Residue replacements in a minibinder against 6-carboxy-5,6,7,8-tetrahydropterin synthase

The target is the enzyme 6-carboxy-5,6,7,8-tetrahydropterin synthase. Its site consists of a short strand and the neighboring helices and loops, which an 89-residue minibinder meets with its own strands and loops. All structures and outcomes here are computed predictions, and none has been measured in an experiment.

Target sequence: MYINRIALEFDAAHRLLRYKGKCESPHGHTFKAEIFLRGESLNEKSFLLDFVEVKQRIGQWIESHWDHAFLLNDQDEELVQALSRVEGARLYLFPGENPSTEVMARRLFEEARRMYGERIWKVRIWESPRQYAEYLEE

Starting binder sequence: MERVREFRGEDYYALRFRLPDGSFRLVATIFRSGSYQVRVFDPDDRLVAAFIRASDDEFELLFPSREDLYEEYKDVIEEAVRRVREERR

The target strand runs from R90 to L93, preceded by a helix bearing E77, V80, Q81, S84 and R85 and a loop from V86 to A89. Every replacement is made in the binder, and each design is compared with the current lead, initially the starting sequence.

The first design carries F7L, in strand 1, where the phenylalanine rests against target E87. Engineered into the current lead, the replacement is predicted to preserve binding. L7 keeps that contact, and binder E60 gains a hydrogen bond to target Y92. An aromatic ring appears unnecessary here, but the lead retains F7.

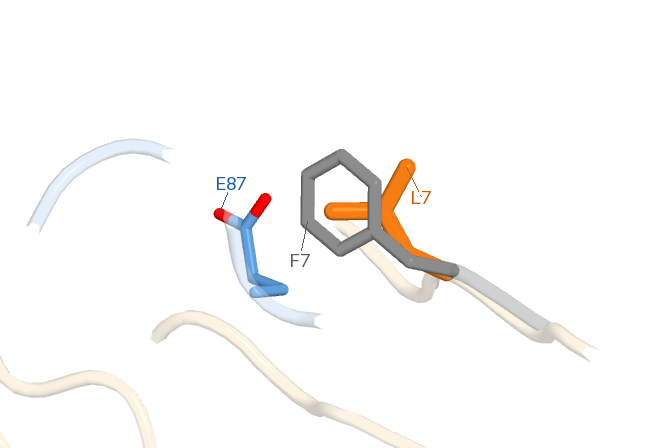
F7L beside target E87, with the old side chain in gray, the new one in orange and the target in blue. Only one of the repeated predictions is pictured each time, with dashes for its possible hydrogen bonds; the text goes by what most predictions agree on, which may be fewer bonds.

E60D shortens a strand 6 glutamate that lies against target H65, hydrogen bonds to it and forms a salt bridge with target R107. Modelled binding is essentially unchanged, and the lead stands. D60 keeps only the hydrogen bond, which suggests that the other contacts contribute little.

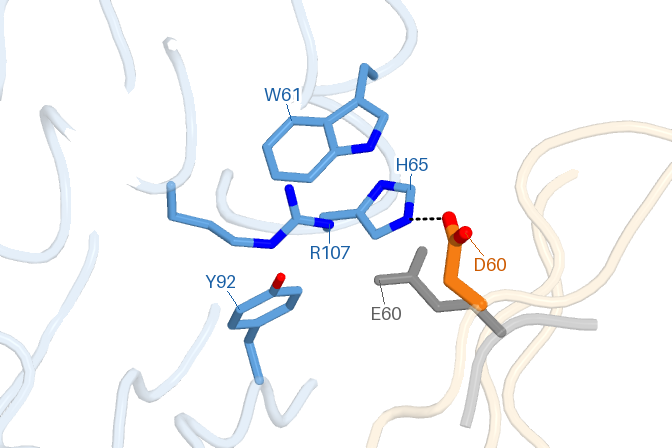
E60D with target W61, H65, Y92 and R107.

The next design combines L47Y and I52K. Loop residue L47 touches target S84 and hydrogen bonds through its backbone to target Q81, while I52, in strand 5, touches target H65. With both replacements, the complex is expected to form far less readily. No reliable pose emerges. Extra bulk or a poorly accommodated charge could be responsible, but the two cannot be separated.

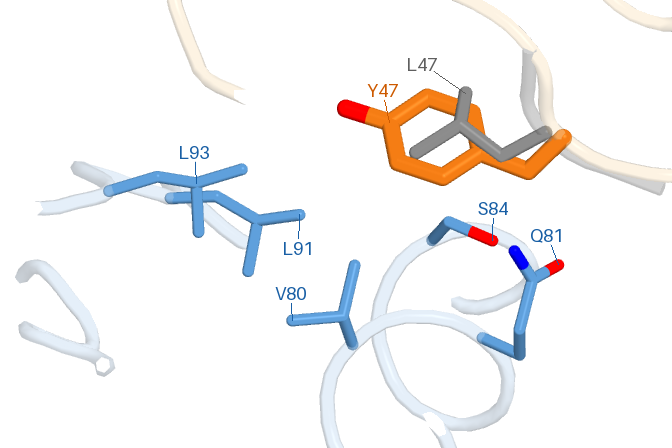
L47Y overlaid on the lead's pose, with target V80, Q81, S84, L91 and L93.

R39Y is paired with I52Q, which again replaces the isoleucine against target H65. R39, in strand 4, hydrogen bonds to the target backbone at S84, V86 and A89 and lies against S84 and L91. This variant's predicted affinity sinks far below that of the current lead, and its placement is uncertain. A rigid tyrosine probably cannot reproduce the arginine's backbone bonds, although I52Q may also contribute.

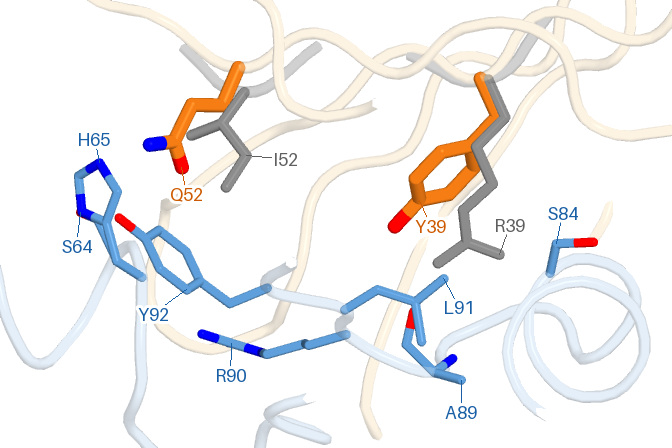
R39Y and I52Q overlaid on the lead's pose, with target H65, S84, A89, L91 and Y92 among the residues shown.

F63Y adds a hydroxyl to a strand 6 ring that contacts target D74 and L93. In a word, the prediction is better, and this design becomes the current lead. Y63 hydrogen bonds to target E77 and sits against V80 and L93, while binder R39 loses its bond to the target V86 backbone. The likely benefit is a polar anchor added to a ring that still covers nonpolar surface.

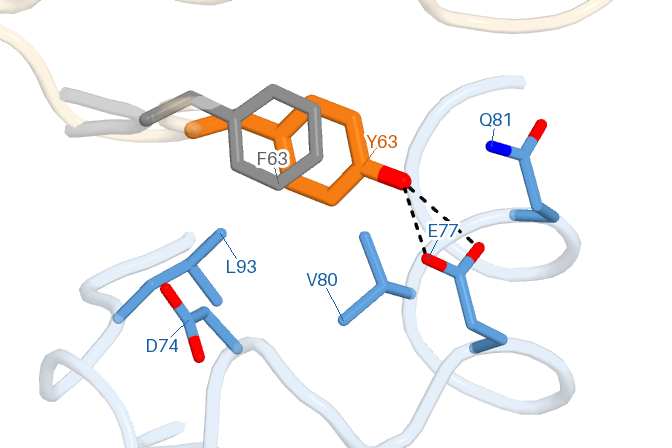
F63Y with target D74, E77, V80, Q81 and L93.

L62V trims the adjacent leucine, which touches target Y92 and L93. Introduced into the new lead, it preserves computed binding and is not carried forward. V62 makes no lasting contact and binder I52 leaves target H65, but binder L61 now meets target Y92, which may compensate.

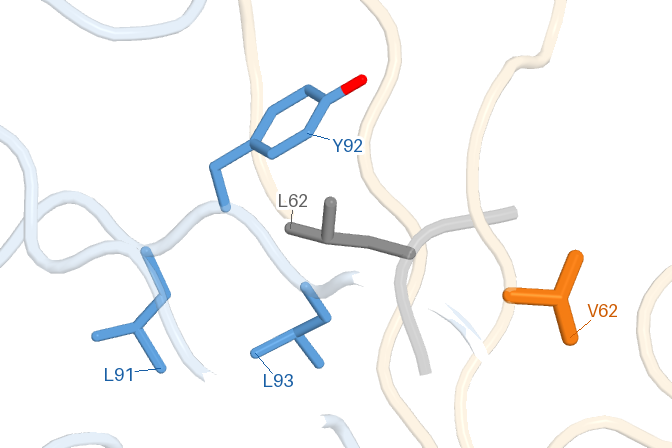
L62V with target L91, Y92 and L93.

F31E and R39W come together. F31, in strand 3, covers target G88 and R90, while R39 bonds to the target backbone at S84 and A89 and touches S84 and L91. Predicted binding after the pair is greatly reduced, with no dependable pose. Either a charge in place of a packing ring or a bulky indole in place of the arginine could explain the loss.

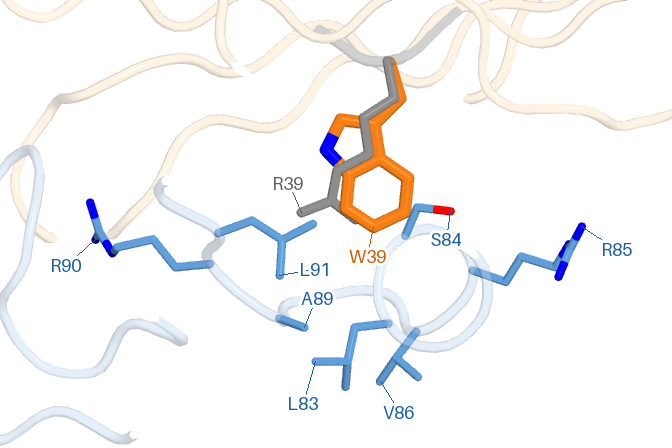
R39W overlaid on the lead's pose, with target L83 to V86 and A89 to L91.

F41Y alters a strand 4 ring lying against target S84 and R85. If the binder takes this replacement, its complex is expected to form about as readily, so F41 stays. Y41 still touches S84 and hydrogen bonds to its backbone, but no longer contacts R85. The new bond may only offset that loss and the cost of removing water from the hydroxyl.

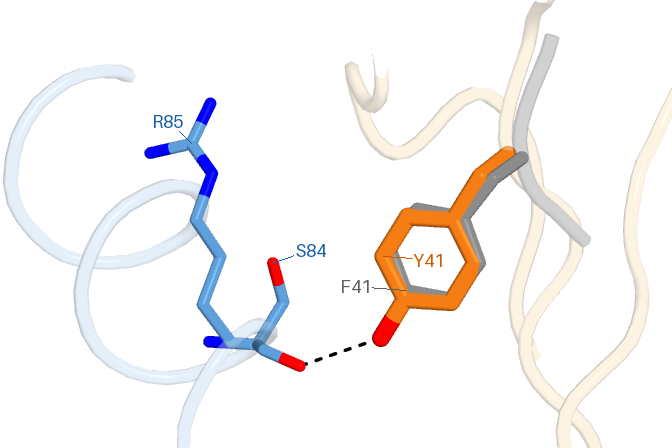
F41Y with target S84 and R85.

R46H replaces a loop arginine that forms a salt bridge with target E77. The variant's modelled affinity stays level with the current lead, which keeps R46. H46 only grazes target Q81 and R85, so the salt bridge seems dispensable.

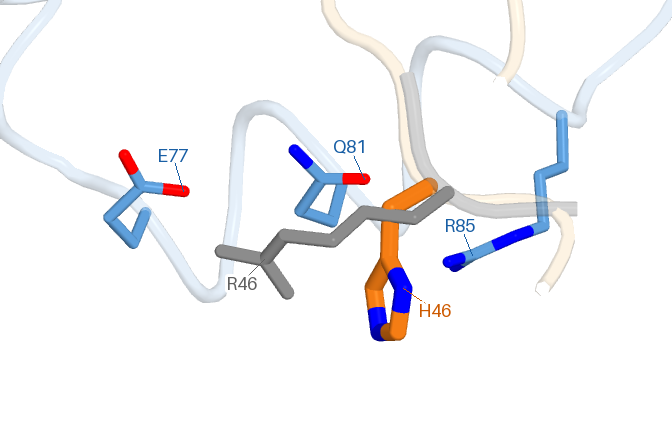
R46H with target E77, Q81 and R85.

F7I and L47T change the ring against target E87 and the leucine that meets target Q81 and S84. In short, the prediction is far worse, and the binder cannot be placed reliably. Both designs that alter L47 fare badly, hinting that leucine suits this loop, but each carries a second replacement that could be responsible.

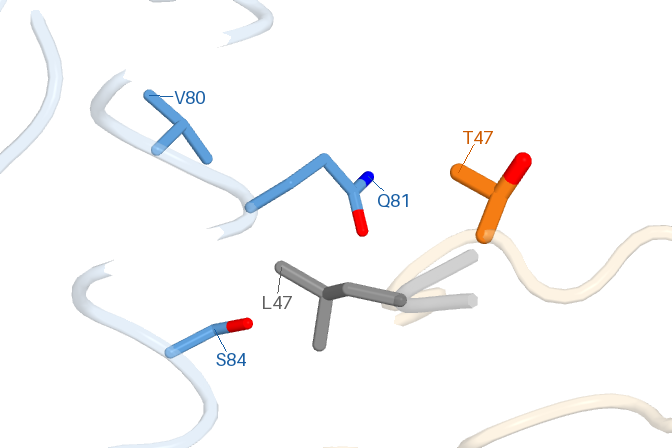
L47T overlaid on the lead's pose, with target V80, Q81 and S84.

F31Y and F41P alter two rings, the first on target G88 and R90 and the second on target S84 and R85. Built into the current lead, they are predicted to loosen binding severely. No trustworthy pose results. Proline lacks a backbone amide hydrogen and may disrupt strand 4, although an effect of F31Y is not excluded.

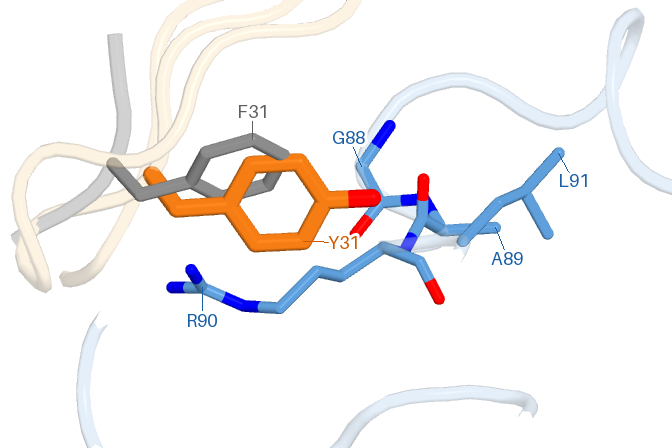
F31Y overlaid on the lead's pose, with target G88, A89, R90 and L91.

Q37L replaces a strand 4 glutamine that hydrogen bonds to the backbone of target L91. Computed binding after this single replacement is sharply reduced, and the binder has no well-defined position. Leucine is similar in size but cannot make the bond. The glutamine therefore probably holds the binder in register on the target strand, satisfying a backbone group that leucine would leave without a partner.

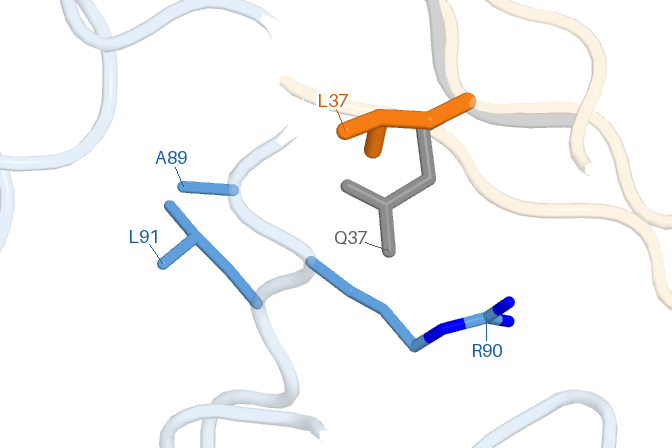
Q37L overlaid on the lead's pose, with target A89, R90 and L91.

F7A removes the ring on target E87, and the accompanying E60D shortens the glutamate bonded to target H65. With both, the complex is expected to form less readily. A7 only brushes E87, while D60 keeps its bond. Binder A14 and T29 pick up contacts with E87, and binder R39 regains the target V86 backbone, but binder F31 and S33 lose target G88 and E63, respectively. Since E60D alone is neutral in the starting design, reduced packing at position 7 is the likelier cause, though F7A is not tested alone.

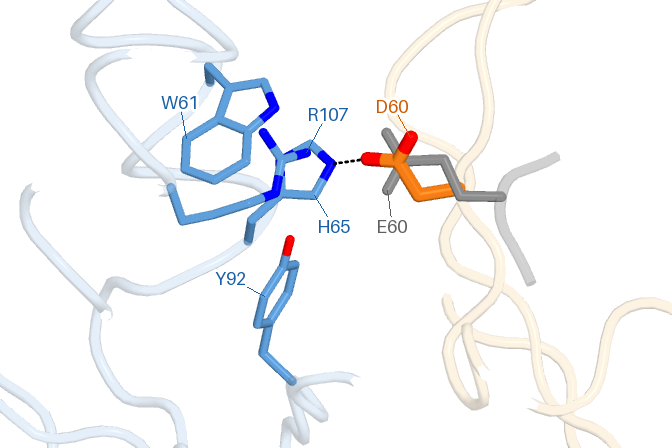
E60D with target W61, H65, Y92 and R107.

Y12N replaces a strand 2 tyrosine that lies across target E87 and G88. The variant's predicted affinity falls below that of the current lead. N12 hydrogen bonds to the G88 backbone, but the ring's packing is gone and binder F31 also loses G88. Broad coverage of this loop is apparently worth more than the new bond.

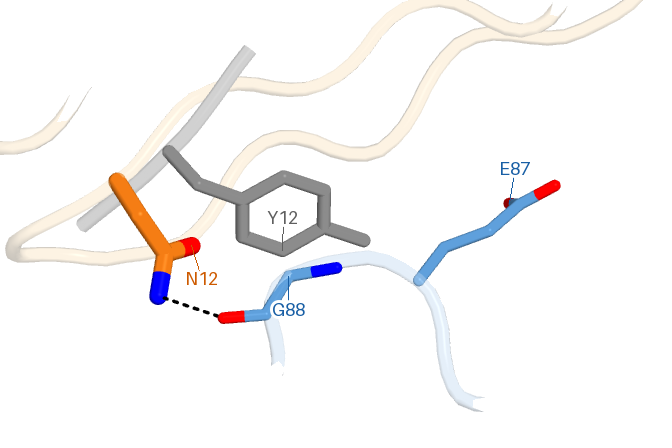
Y12N with target E87 and G88.

S33D and S65R put charges at two loop positions. S33 touches target E63, whereas S65 has no persistent partner. In a word, the modelled result is better, and both replacements join Y63 in the current lead. D33 forms a salt bridge with target R90, R65 rests on target P95, and binder E60 regains its salt bridge with target R107. These gains seem to outweigh repulsion between D33 and nearby E63, but neither replacement can be credited separately.

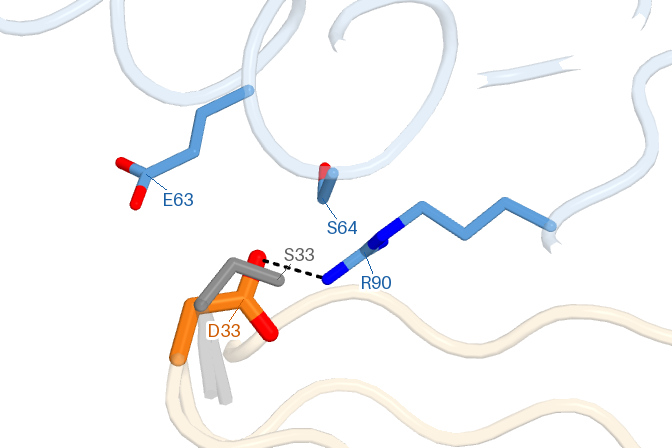
S33D with target E63, S64 and R90.

R5K changes a strand 1 arginine that has no stable contact with the target. Engineered into the current lead, it preserves predicted binding and is not retained. K5 also lacks a partner, consistent with a conservative exchange outside the interface.

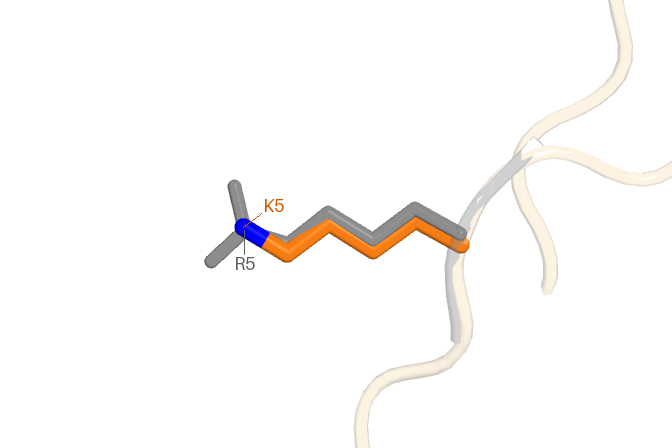
R5K, with no target residue near enough to be drawn.

R16K affects a strand 2 arginine that pairs with target E87 in the starting design but has no lasting contact in the current lead. Computed binding after the replacement is about the same, and R16 remains. K16 does not engage the target either, so there is probably little to gain or lose.

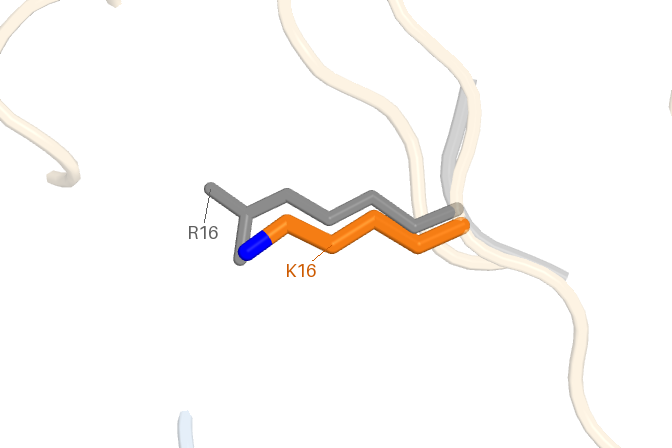
R16K, with no target residue near enough to be drawn.

A50L enlarges a strand 5 alanine that makes no consistent target contact. With this replacement the complex is expected to form more readily, and the design becomes the current lead. L50 reaches target L91 and L93, probably filling space beside these nonpolar side chains. Binder I52 now touches target Y92, and binder Y63 and R65 gain hydrogen bonds to target Q81 and the D74 backbone, respectively. In exchange, binder F31, R39 and R46 lose their respective contacts with target G88, L91 and E77.

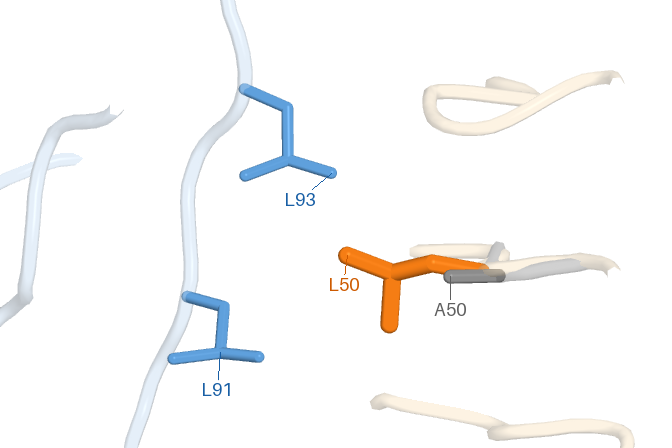
A50L with target L91 and L93.

R39K replaces the arginine that lies against target S84 and bonds to the backbone of S84, V86 and A89. The variant's predicted affinity stays level with the current lead, which keeps R39. K39 retains the S84 contacts and trades the other bonds for a salt bridge with target E87. A flexible, positively charged hydrogen bond donor appears sufficient here.

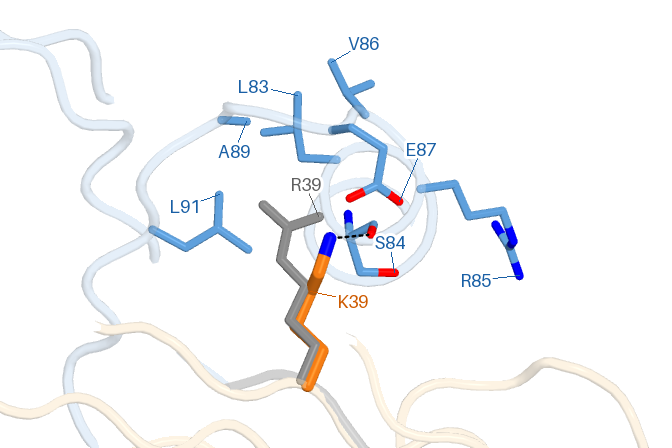
R39K with target L83 to E87, A89 and L91.

The best design overall carries S33D, A50L, F63Y and S65R. It is predicted to bind far better than the starting design, and its interface is modelled with confidence.

Final binder sequence: MERVREFRGEDYYALRFRLPDGSFRLVATIFRDGSYQVRVFDPDDRLVALFIRASDDEFELLYPRREDLYEEYKDVIEEAVRRVREERR

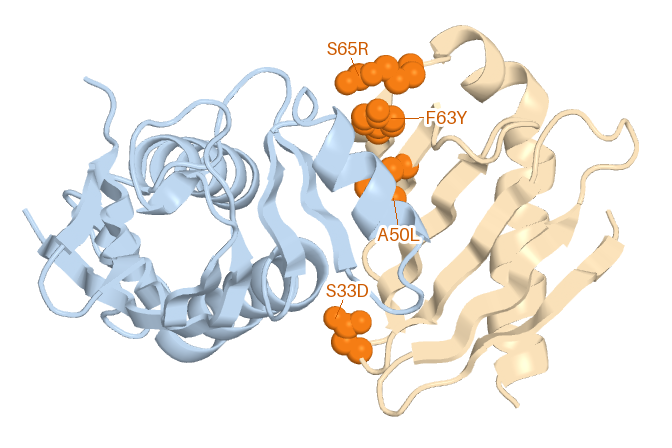
The final complex, with the target in pale blue, the binder in pale orange and the side chains that differ from the start as orange spheres.

The predictions favor a binder that hydrogen bonds to the target's exposed backbone and covers the nonpolar surface beside it. For the backbone, they favor glutamine at binder position 37, facing target L91, and arginine or lysine at 39, facing target S84. For the surface, they favor leucine at 50 against target L91 and L93, and tyrosine at 63, which covers target V80 and L93 while bonding to E77 and Q81. The target's E87 and G88 loop appears to prefer tyrosine at 12 and a large nonpolar residue, phenylalanine or leucine, at 7. Aspartate at 33 and arginine at 65 are favored as a pair, and in the final model they form salt bridges with target R90 and with target D74 and E77, respectively.

Binder positions 5, 16, 46, 60 and 62 tolerate the single replacements tried, and 41 accepts phenylalanine or tyrosine. The predictions argue most directly against leucine at 37 and asparagine at 12. Less certainly, because the evidence comes from paired replacements, they also argue against aromatic residues at 39, proline at 41, alanine at 7, and giving up F31, L47 or I52 for more polar side chains.